Target, an HTH cro/C1-type domain-containing protein from Bacteroidota: MSTNVIKKNKTKQIRLDICSQFSRVCNMDDIDLFKKNLGKRIAQLREERGLTQPNLGALINKDFQSISRIENGHVNASGYILKQIADALKVSMNDLFDFDSTID

Starting design, an 87-residue minibinder: SSINSIQNKIMFVLANPEEIKPEDNIDVIKELVEQAKKLGKYKKEVKKLEKQLKKVEKLKKNKDDDIEEAFDEFIKLLLQYLKKLKQ

Backbone model:
């Protein structure tokens, strides 16, 4: 068994343990609510700046459907995409994440 | 509030734990640790996070294969911190 296979198997086991520990702290409803509220925060900030979903999409080279899926909580946007969104909306990442994730 | 922003960044990092990659999260976790330092709660846990983050950043700069293991350790420390915040 190669060294790379051994390292890959060890990393997979560590990740499974992380998933188990995380599920003890947050259930799937908490994760779904988080995604929904992050999407709402993005929509709020976009609307405050008078931008449509197509406007925001154009600023970060994404179609409006991609923006819509993020704002509705259907996808977990990458950190790169979130940074582009924050820059386009002229807010910090701290401002982007500044919402109450426990309230729908 | 800074607590909300910290918790939300942790949730972002952990939302897909099987797909967690250092390169996708480094900027978020840097801001997370700086926010946690300013909050001033659970300083022992925050110091562990800061020390481990510096290790991850050094390994990233050096393109060192050990970065994955160091990042996994950071994530374990992040879970411990989240647990304290939710008490």
């Amino acid at each position: 068994m190669s060294t790379n296979v051994i390292k890959k198997n060890k990393t997979k086991q560590i990740r499974l343990d992380i998933c188990s520990q995380f599920s003890r702290v947050c259930n799937m409803d908490d994760i779904d609510l988080f995604k929904k509220n992050l999407g709402k925060r993005i929509a709020q900030l976009r609307e405050e700046r008078g931008l449509t979903q197509p406007n925001l999409g154009a600023l970060i080279n994404k179609d409006f459907q991609s923006i819509s899926r993020i704002e509705n909580g259907h996808v977990n946007a990458s950190g790169y995409i979130l940074k582009q969104i924050a820059d386009a909306l002229k807010v910090s990442m701290n401002d982007l994440f500044d919402f109450d994730s426990t309230i729908d | 509030s800074s607590i909300n922003s910290i918790q939300n960044k942790i949730m972002f990092v952990l939302a897909n734990p099987e797909e967690i990659k250092p390169e996708d999260n480094i900027d978020v976790i840097k801001e997370l640790v700086e926010q946690a330092k300013k909050l001033g709660k659970y300083k022992k846990e925050v110091k562990k996070l800061e020390k481990q983050l510096k290790k991850v950043e050094k390994l990233k700069k050096n393109k060192d294969d050990d970065i994955e293991e160091a990042f996994d350790e950071f994530i374990k420390l992040l879970l411990q911190y989240l647990k304290k915040l939710k008490q």

The site combines helices of the target with its C-terminal loop. Binder helix 1 lies against target Phe22, Ile31, Phe34, Phe97 and Phe99, while helix 2 meets target Met93 and Asn94. Helix 4 runs along target Ile18, Phe22 and Val25 and forms salt bridges with target Lys10 and Arg15.

All structures and binding effects here are computed estimates that only experiments could confirm. Each candidate applies its mutations to the binder and is compared with its parent, the best design so far.

## Candidate 1: positions 8 and 14

With p.Asn8Leu and p.Leu14Met, the candidate ranks worse than the starting design. Binder Asn8 hydrogen-bonds to target Ser101 and to the backbone of target Phe97 and Phe99. Leucine occupies the same place but has no amide to make these bonds. Binder Met14 still touches target Phe22, so position 8 is the likelier cause, although neither mutation is tested alone.

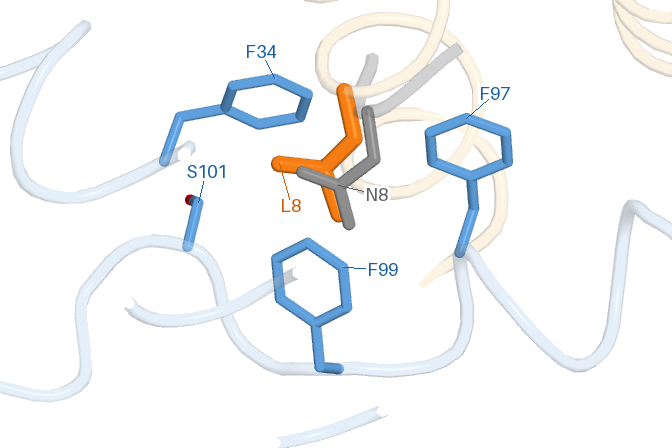
The p.Asn8Leu mutation, with the old side chain gray, the new one orange, and target Phe34, Phe97, Phe99 and Ser101 blue. Here and below, any dashes link polar atoms that lie close in one sampled model; a bond that most other predictions lack is treated as absent in the text.

## Candidate 2: positions 8 and 14

Combining p.Asn8Ile with p.Leu14Tyr also ranks worse. Binder Tyr14 reaches target Ile18 as well as Phe22, but binder Ile8 forfeits the same hydrogen bonds as leucine. The two candidates suggest that hydrophobic contact cannot replace a polar partner for the target's loop backbone.

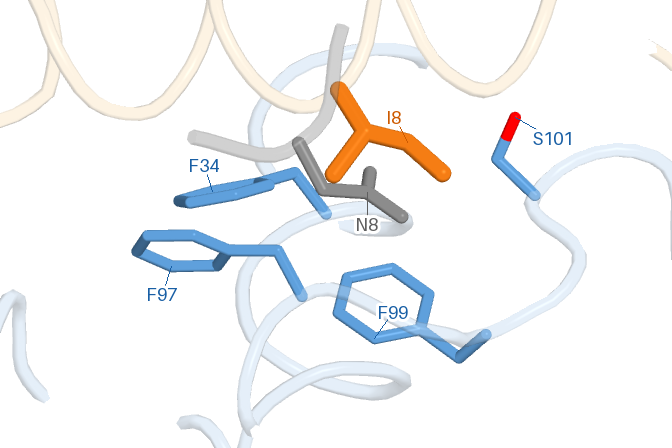
The p.Asn8Ile mutation among target Phe34, Phe97, Phe99 and Ser101.

## Candidate 3: position 11

The single mutation p.Met11Ile ranks better and is carried forward. Methionine touches target Phe22, Cys26, Asp30, Ile31 and Phe34; isoleucine keeps target Cys26 and Phe34 and adds target Ile103. Target Ser101 also trades its hydrogen-bond partner, from binder Asn8 to Gln7. A compact, branched side chain may fit better beside this loop despite its shorter reach.

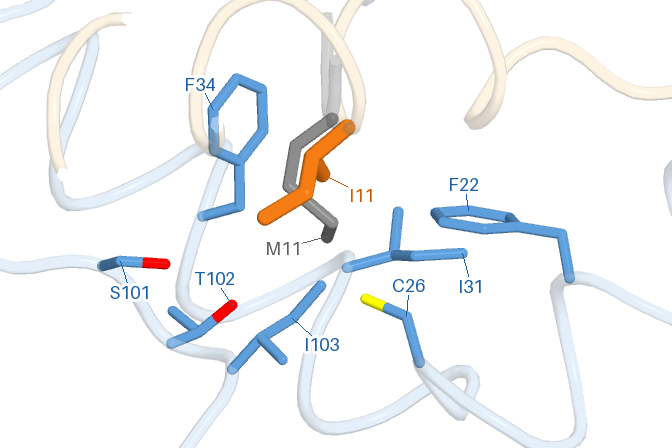
The p.Met11Ile mutation with target Phe22, Cys26, Ile31, Phe34 and Ser101 through Ile103.

## Candidate 4: positions 7 and 24

Together, p.Gln7Thr and p.Asp24Leu leave the ranking about level, and neither is kept. Binder Thr7 gives up the hydrogen bond to target Ser101 but touches target Ile103. Binder Leu24 keeps a backbone hydrogen bond to target Tyr80 and adds another to target Gly79. The gains and the loss may offset each other.

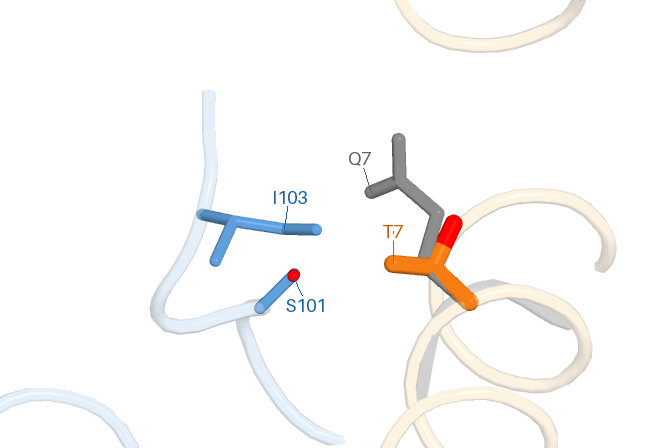
The p.Gln7Thr mutation beside target Ser101 and Ile103.

## Candidate 5: position 15

Introducing p.Ala15Phe makes the design rank worse. Alanine touches only target Ile31, whereas the ring also reaches target Phe22, Lys35 and Asn76. The added contacts do not explain the decline, though a rigid aromatic group may sit poorly among these partly polar neighbors.

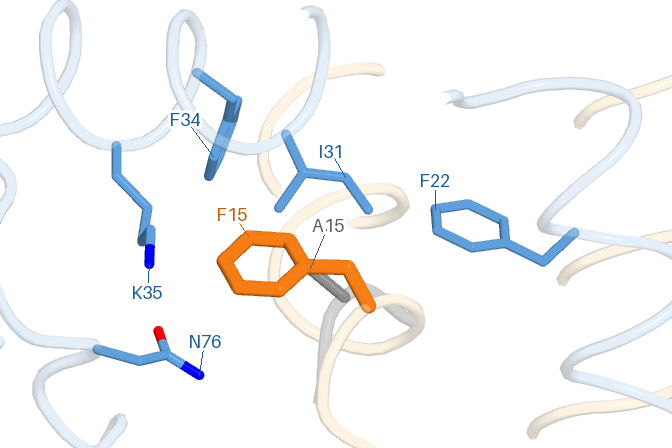
The p.Ala15Phe mutation amid target Phe22, Ile31, Phe34, Lys35 and Asn76.

## Candidate 6: positions 20 and 79

The candidate carrying p.Ile20Lys and p.Leu79Phe ranks worse. Binder position 20 loses its backbone hydrogen bond to target Arg15, which the lysine only grazes. At binder position 79, leucine rests on target Ile18, Gln21 and Phe22, while phenylalanine shifts to target Phe22 and Val25. Either disturbance could be responsible.

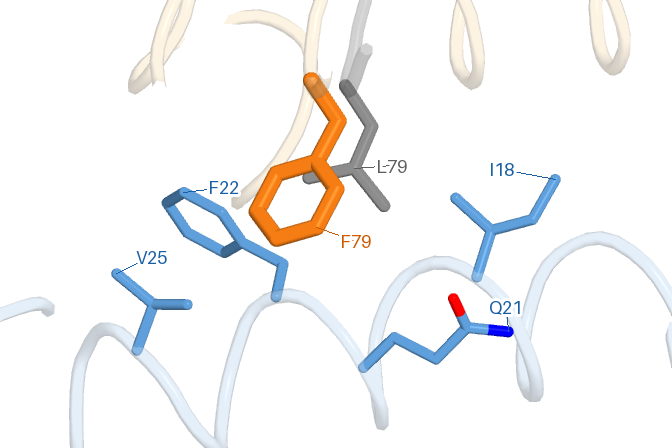
The p.Leu79Phe mutation facing target Ile18, Gln21, Phe22 and Val25.

## Candidate 7: positions 7 and 17

Pairing p.Gln7Thr with p.Pro17Val ranks better, and both join Ile11 in the binder. Binder Thr7 again exchanges a hydrogen bond for contact with target Ile103. Where proline merely brushes target Cys19, valine packs against target Cys19 and Arg15, and its backbone hydrogen-bonds to that arginine. The level result of candidate 4 points toward valine as the source of the gain, but p.Asp24Leu clouds that comparison.

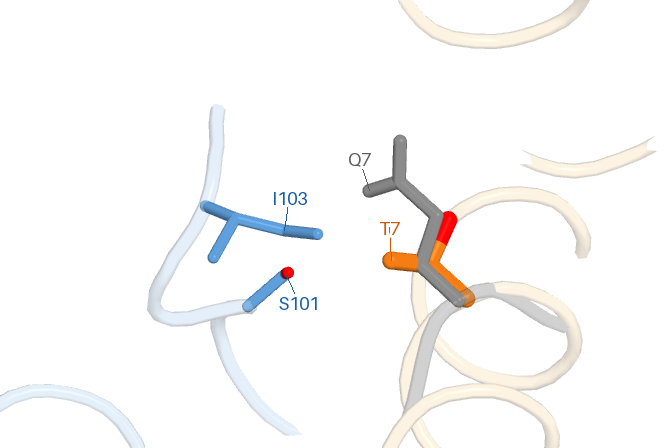
The p.Gln7Thr mutation next to target Ser101 and Ile103.

## Candidate 8: position 11

Restoring methionine through p.Ile11Met ranks worse. The longer side chain retains isoleucine's contacts with target Phe34 and Ile103 and adds target Phe22, Cys26 and Ile31. Isoleucine is thus preferred in both directions of the swap, perhaps because flexible methionine loses more freedom when it packs. Touching more of the target need not improve a design.

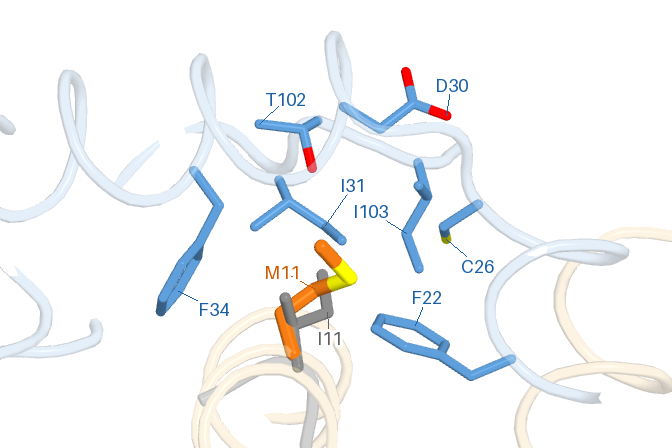
The p.Ile11Met mutation with neighbors including target Phe22, Cys26, Ile31, Phe34 and Ile103.

## Candidate 9: positions 5 and 17

With p.Ser5Trp and p.Val17Gln, the design ranks far worse. Tryptophan lies against target Asn94 and Phe97 but loses serine's hydrogen bond to the target Asn94 backbone. Glutamine keeps the backbone bond to target Arg15, yet packs against target Ile18 instead of Arg15 and Cys19. Binder Asp24 also parts from target Tyr80, suggesting that one or both larger side chains shift how the binder sits.

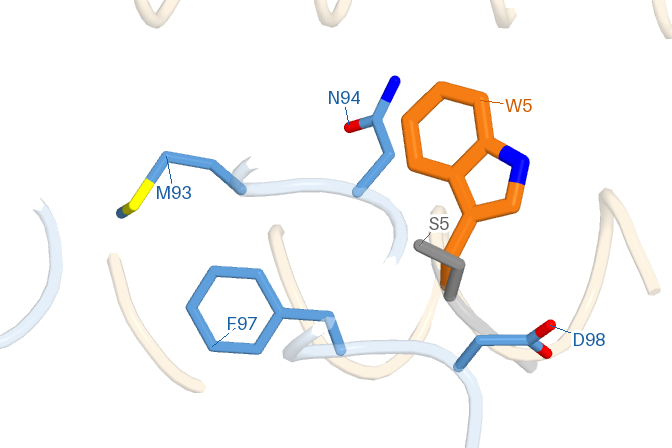
The p.Ser5Trp mutation near target Met93, Asn94, Phe97 and Asp98.

## Candidate 10: positions 4 and 79

The combination of p.Asn4Asp and p.Leu79Gln ranks worse. Binder Asn4 touches target Phe99, whereas aspartate brings a negative charge close to target Asp100, which probably repels it. Binder Gln79 stays on target Gln21 and hydrogen-bonds to the target Ile18 backbone, though burying a polar group there may carry its own cost.

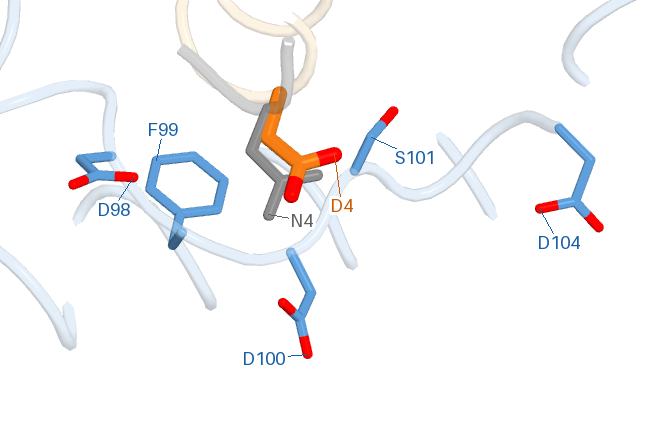
The p.Asn4Asp mutation alongside target Asp98, Phe99, Asp100, Ser101 and Asp104.

## Candidate 11: positions 9 and 27

Adding p.Lys9Met and p.Asp27Tyr yields a candidate that ranks better and becomes the best design so far. Binder Met9 keeps only target Phe97 of lysine's partners, while binder Ser5 now hydrogen-bonds to the side chain of target Asn94 instead of its backbone. Binder Tyr27 extends aspartate's contact with target Lys83 across target Gly79 and Tyr80. Better nonpolar packing plausibly helps, but the two contributions cannot be separated.

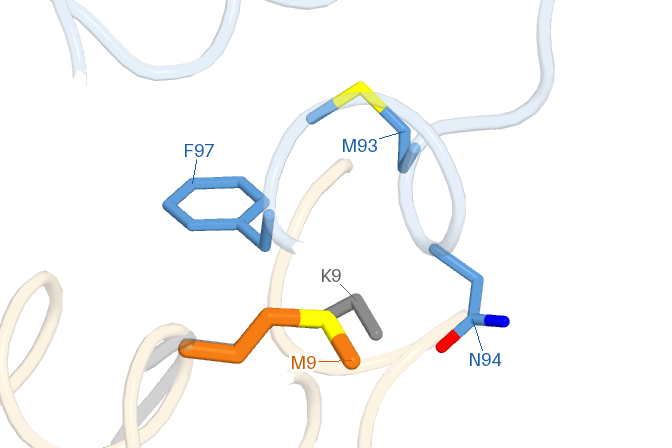
The p.Lys9Met mutation beside target Met93, Asn94 and Phe97.

## Candidate 12: positions 15 and 27

After p.Ala15Lys and p.Tyr27Phe, the ranking is essentially unchanged, so neither is retained. Binder Lys15 adds contact with target Phe34 and hydrogen-bonds to target Asn76, but binder Asn16 loses its own bond to that residue. Binder Phe27 keeps only target Lys83. Either tyrosine's wider reach matters little or lysine compensates for its loss.

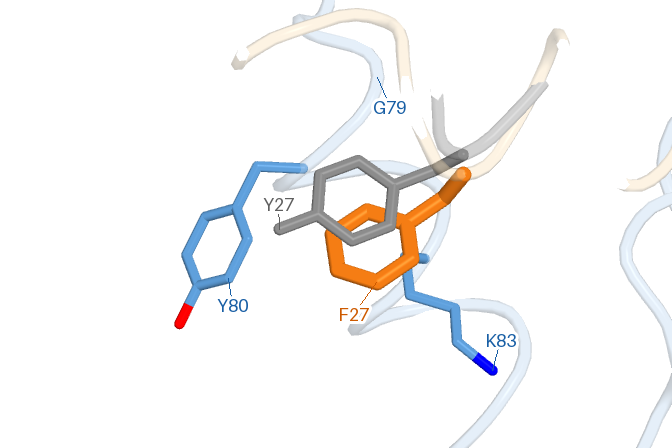
The p.Tyr27Phe mutation with target Gly79, Tyr80 and Lys83.

## Candidate 13: positions 69 and 79

A design bearing p.Glu69Gln and p.Leu79Thr ranks worse. Binder position 69 has little contact with the target in either form. Binder Leu79, however, rests on target Gln21 and Phe22, while the shorter threonine only skims target Ile18 and Gln21. Lost packing is therefore the more plausible cause.

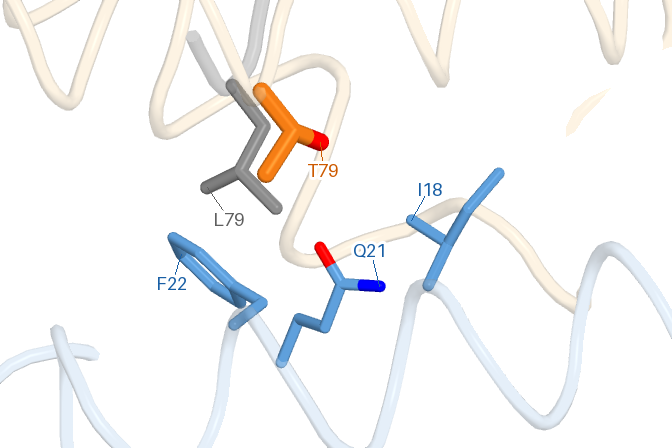
The p.Leu79Thr mutation opposite target Ile18, Gln21 and Phe22.

## Candidate 14: positions 28 and 75

The mutations p.Val28Thr and p.Ile75Glu give about the same ranking and are set aside. Binder Thr28 keeps target Phe97 but loses target Met93. Binder Glu75 exchanges contact with target Ile18 for a salt bridge to target Arg15, which may balance the reduced hydrophobic packing.

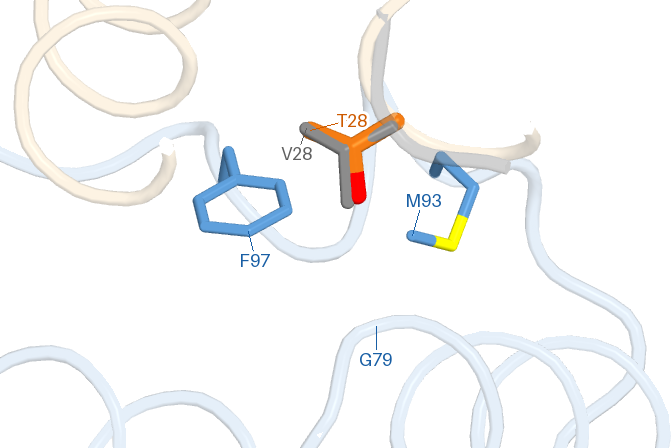
The p.Val28Thr mutation near target Gly79, Met93 and Phe97.

## Candidate 15: position 15

On its own, p.Ala15Arg ranks about level, and alanine stays. Arginine leaves target Ile31 and hydrogen-bonds to target Asn76 and the target Ala77 backbone, while binder Asn16 again loses target Asn76. Since this long side chain is tolerated, phenylalanine's penalty probably reflects shape or chemistry more than size.

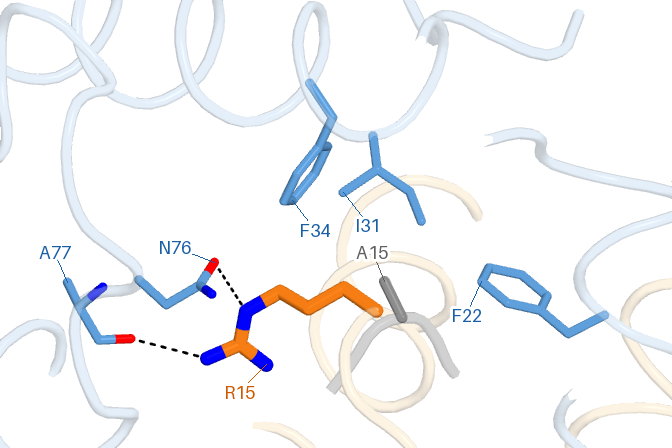
The p.Ala15Arg mutation amid target Phe22, Ile31, Phe34, Asn76 and Ala77.

## Candidate 16: positions 19 and 72

When p.Glu19Pro accompanies p.Asp72Gln, the candidate ranks worse. Both new residues touch target Arg15, but binder position 72 loses its salt bridge to that arginine, and binder position 19 loses its hydrogen bond to target Asn76. Either loss could matter, and proline may also distort the end of helix 1.

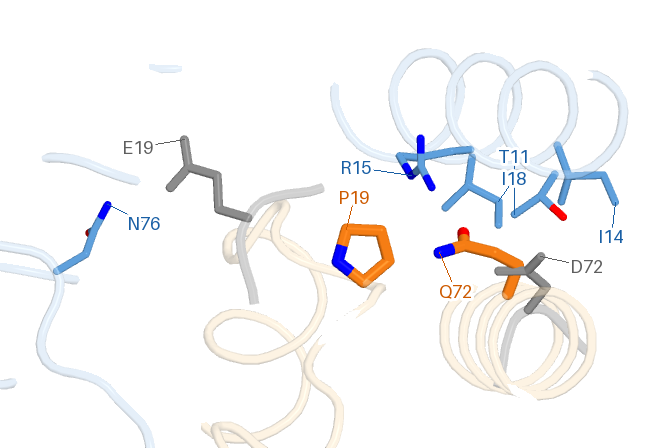
The p.Asp72Gln and p.Glu19Pro mutations with target Thr11, Ile14, Arg15, Ile18 and Asn76.

## The resulting design

The best design overall is candidate 11: SSINSITNMIIFVLANVEEIKPEDNIYVIKELVEQAKKLGKYKKEVKKLEKQLKKVEKLKKNKDDDIEEAFDEFIKLLLQYLKKLKQ

It carries p.Gln7Thr, p.Lys9Met, p.Met11Ile, p.Pro17Val and p.Asp27Tyr. It ranks far better than the starting design, and its interface is predicted with confidence.

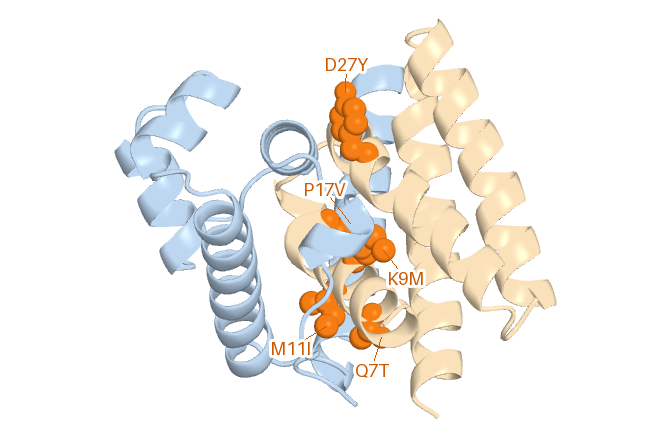
The final complex, with the target pale blue, the binder pale orange, and side chains that differ from the start as orange spheres.

On binder helix 1, the predictions favor Asn8 bonding to the target's loop backbone and a branched, hydrophobic Ile11 against target Phe34 and Ile103. Binder Phe12, never varied, sits among target Phe34, Leu82 and Phe97. Of these preferences, only isoleucine over methionine is isolated by single mutations.

Paired mutations support a small polar Ser5, compact Thr7 and Val17, nonpolar Met9 and an aromatic residue at position 27 of the binder. On helix 4, they support Leu79 against target Gln21 and Phe22, and an acidic residue at position 72 facing target Arg15.

The predictions disfavor phenylalanine at binder position 15, while arginine there brings no gain. With less certainty, they also argue against hydrophobic replacements for Asn8, a bulky ring at position 5, glutamine at 17, proline at 19, lysine at 20, and negative charge at position 4 beside target Asp100.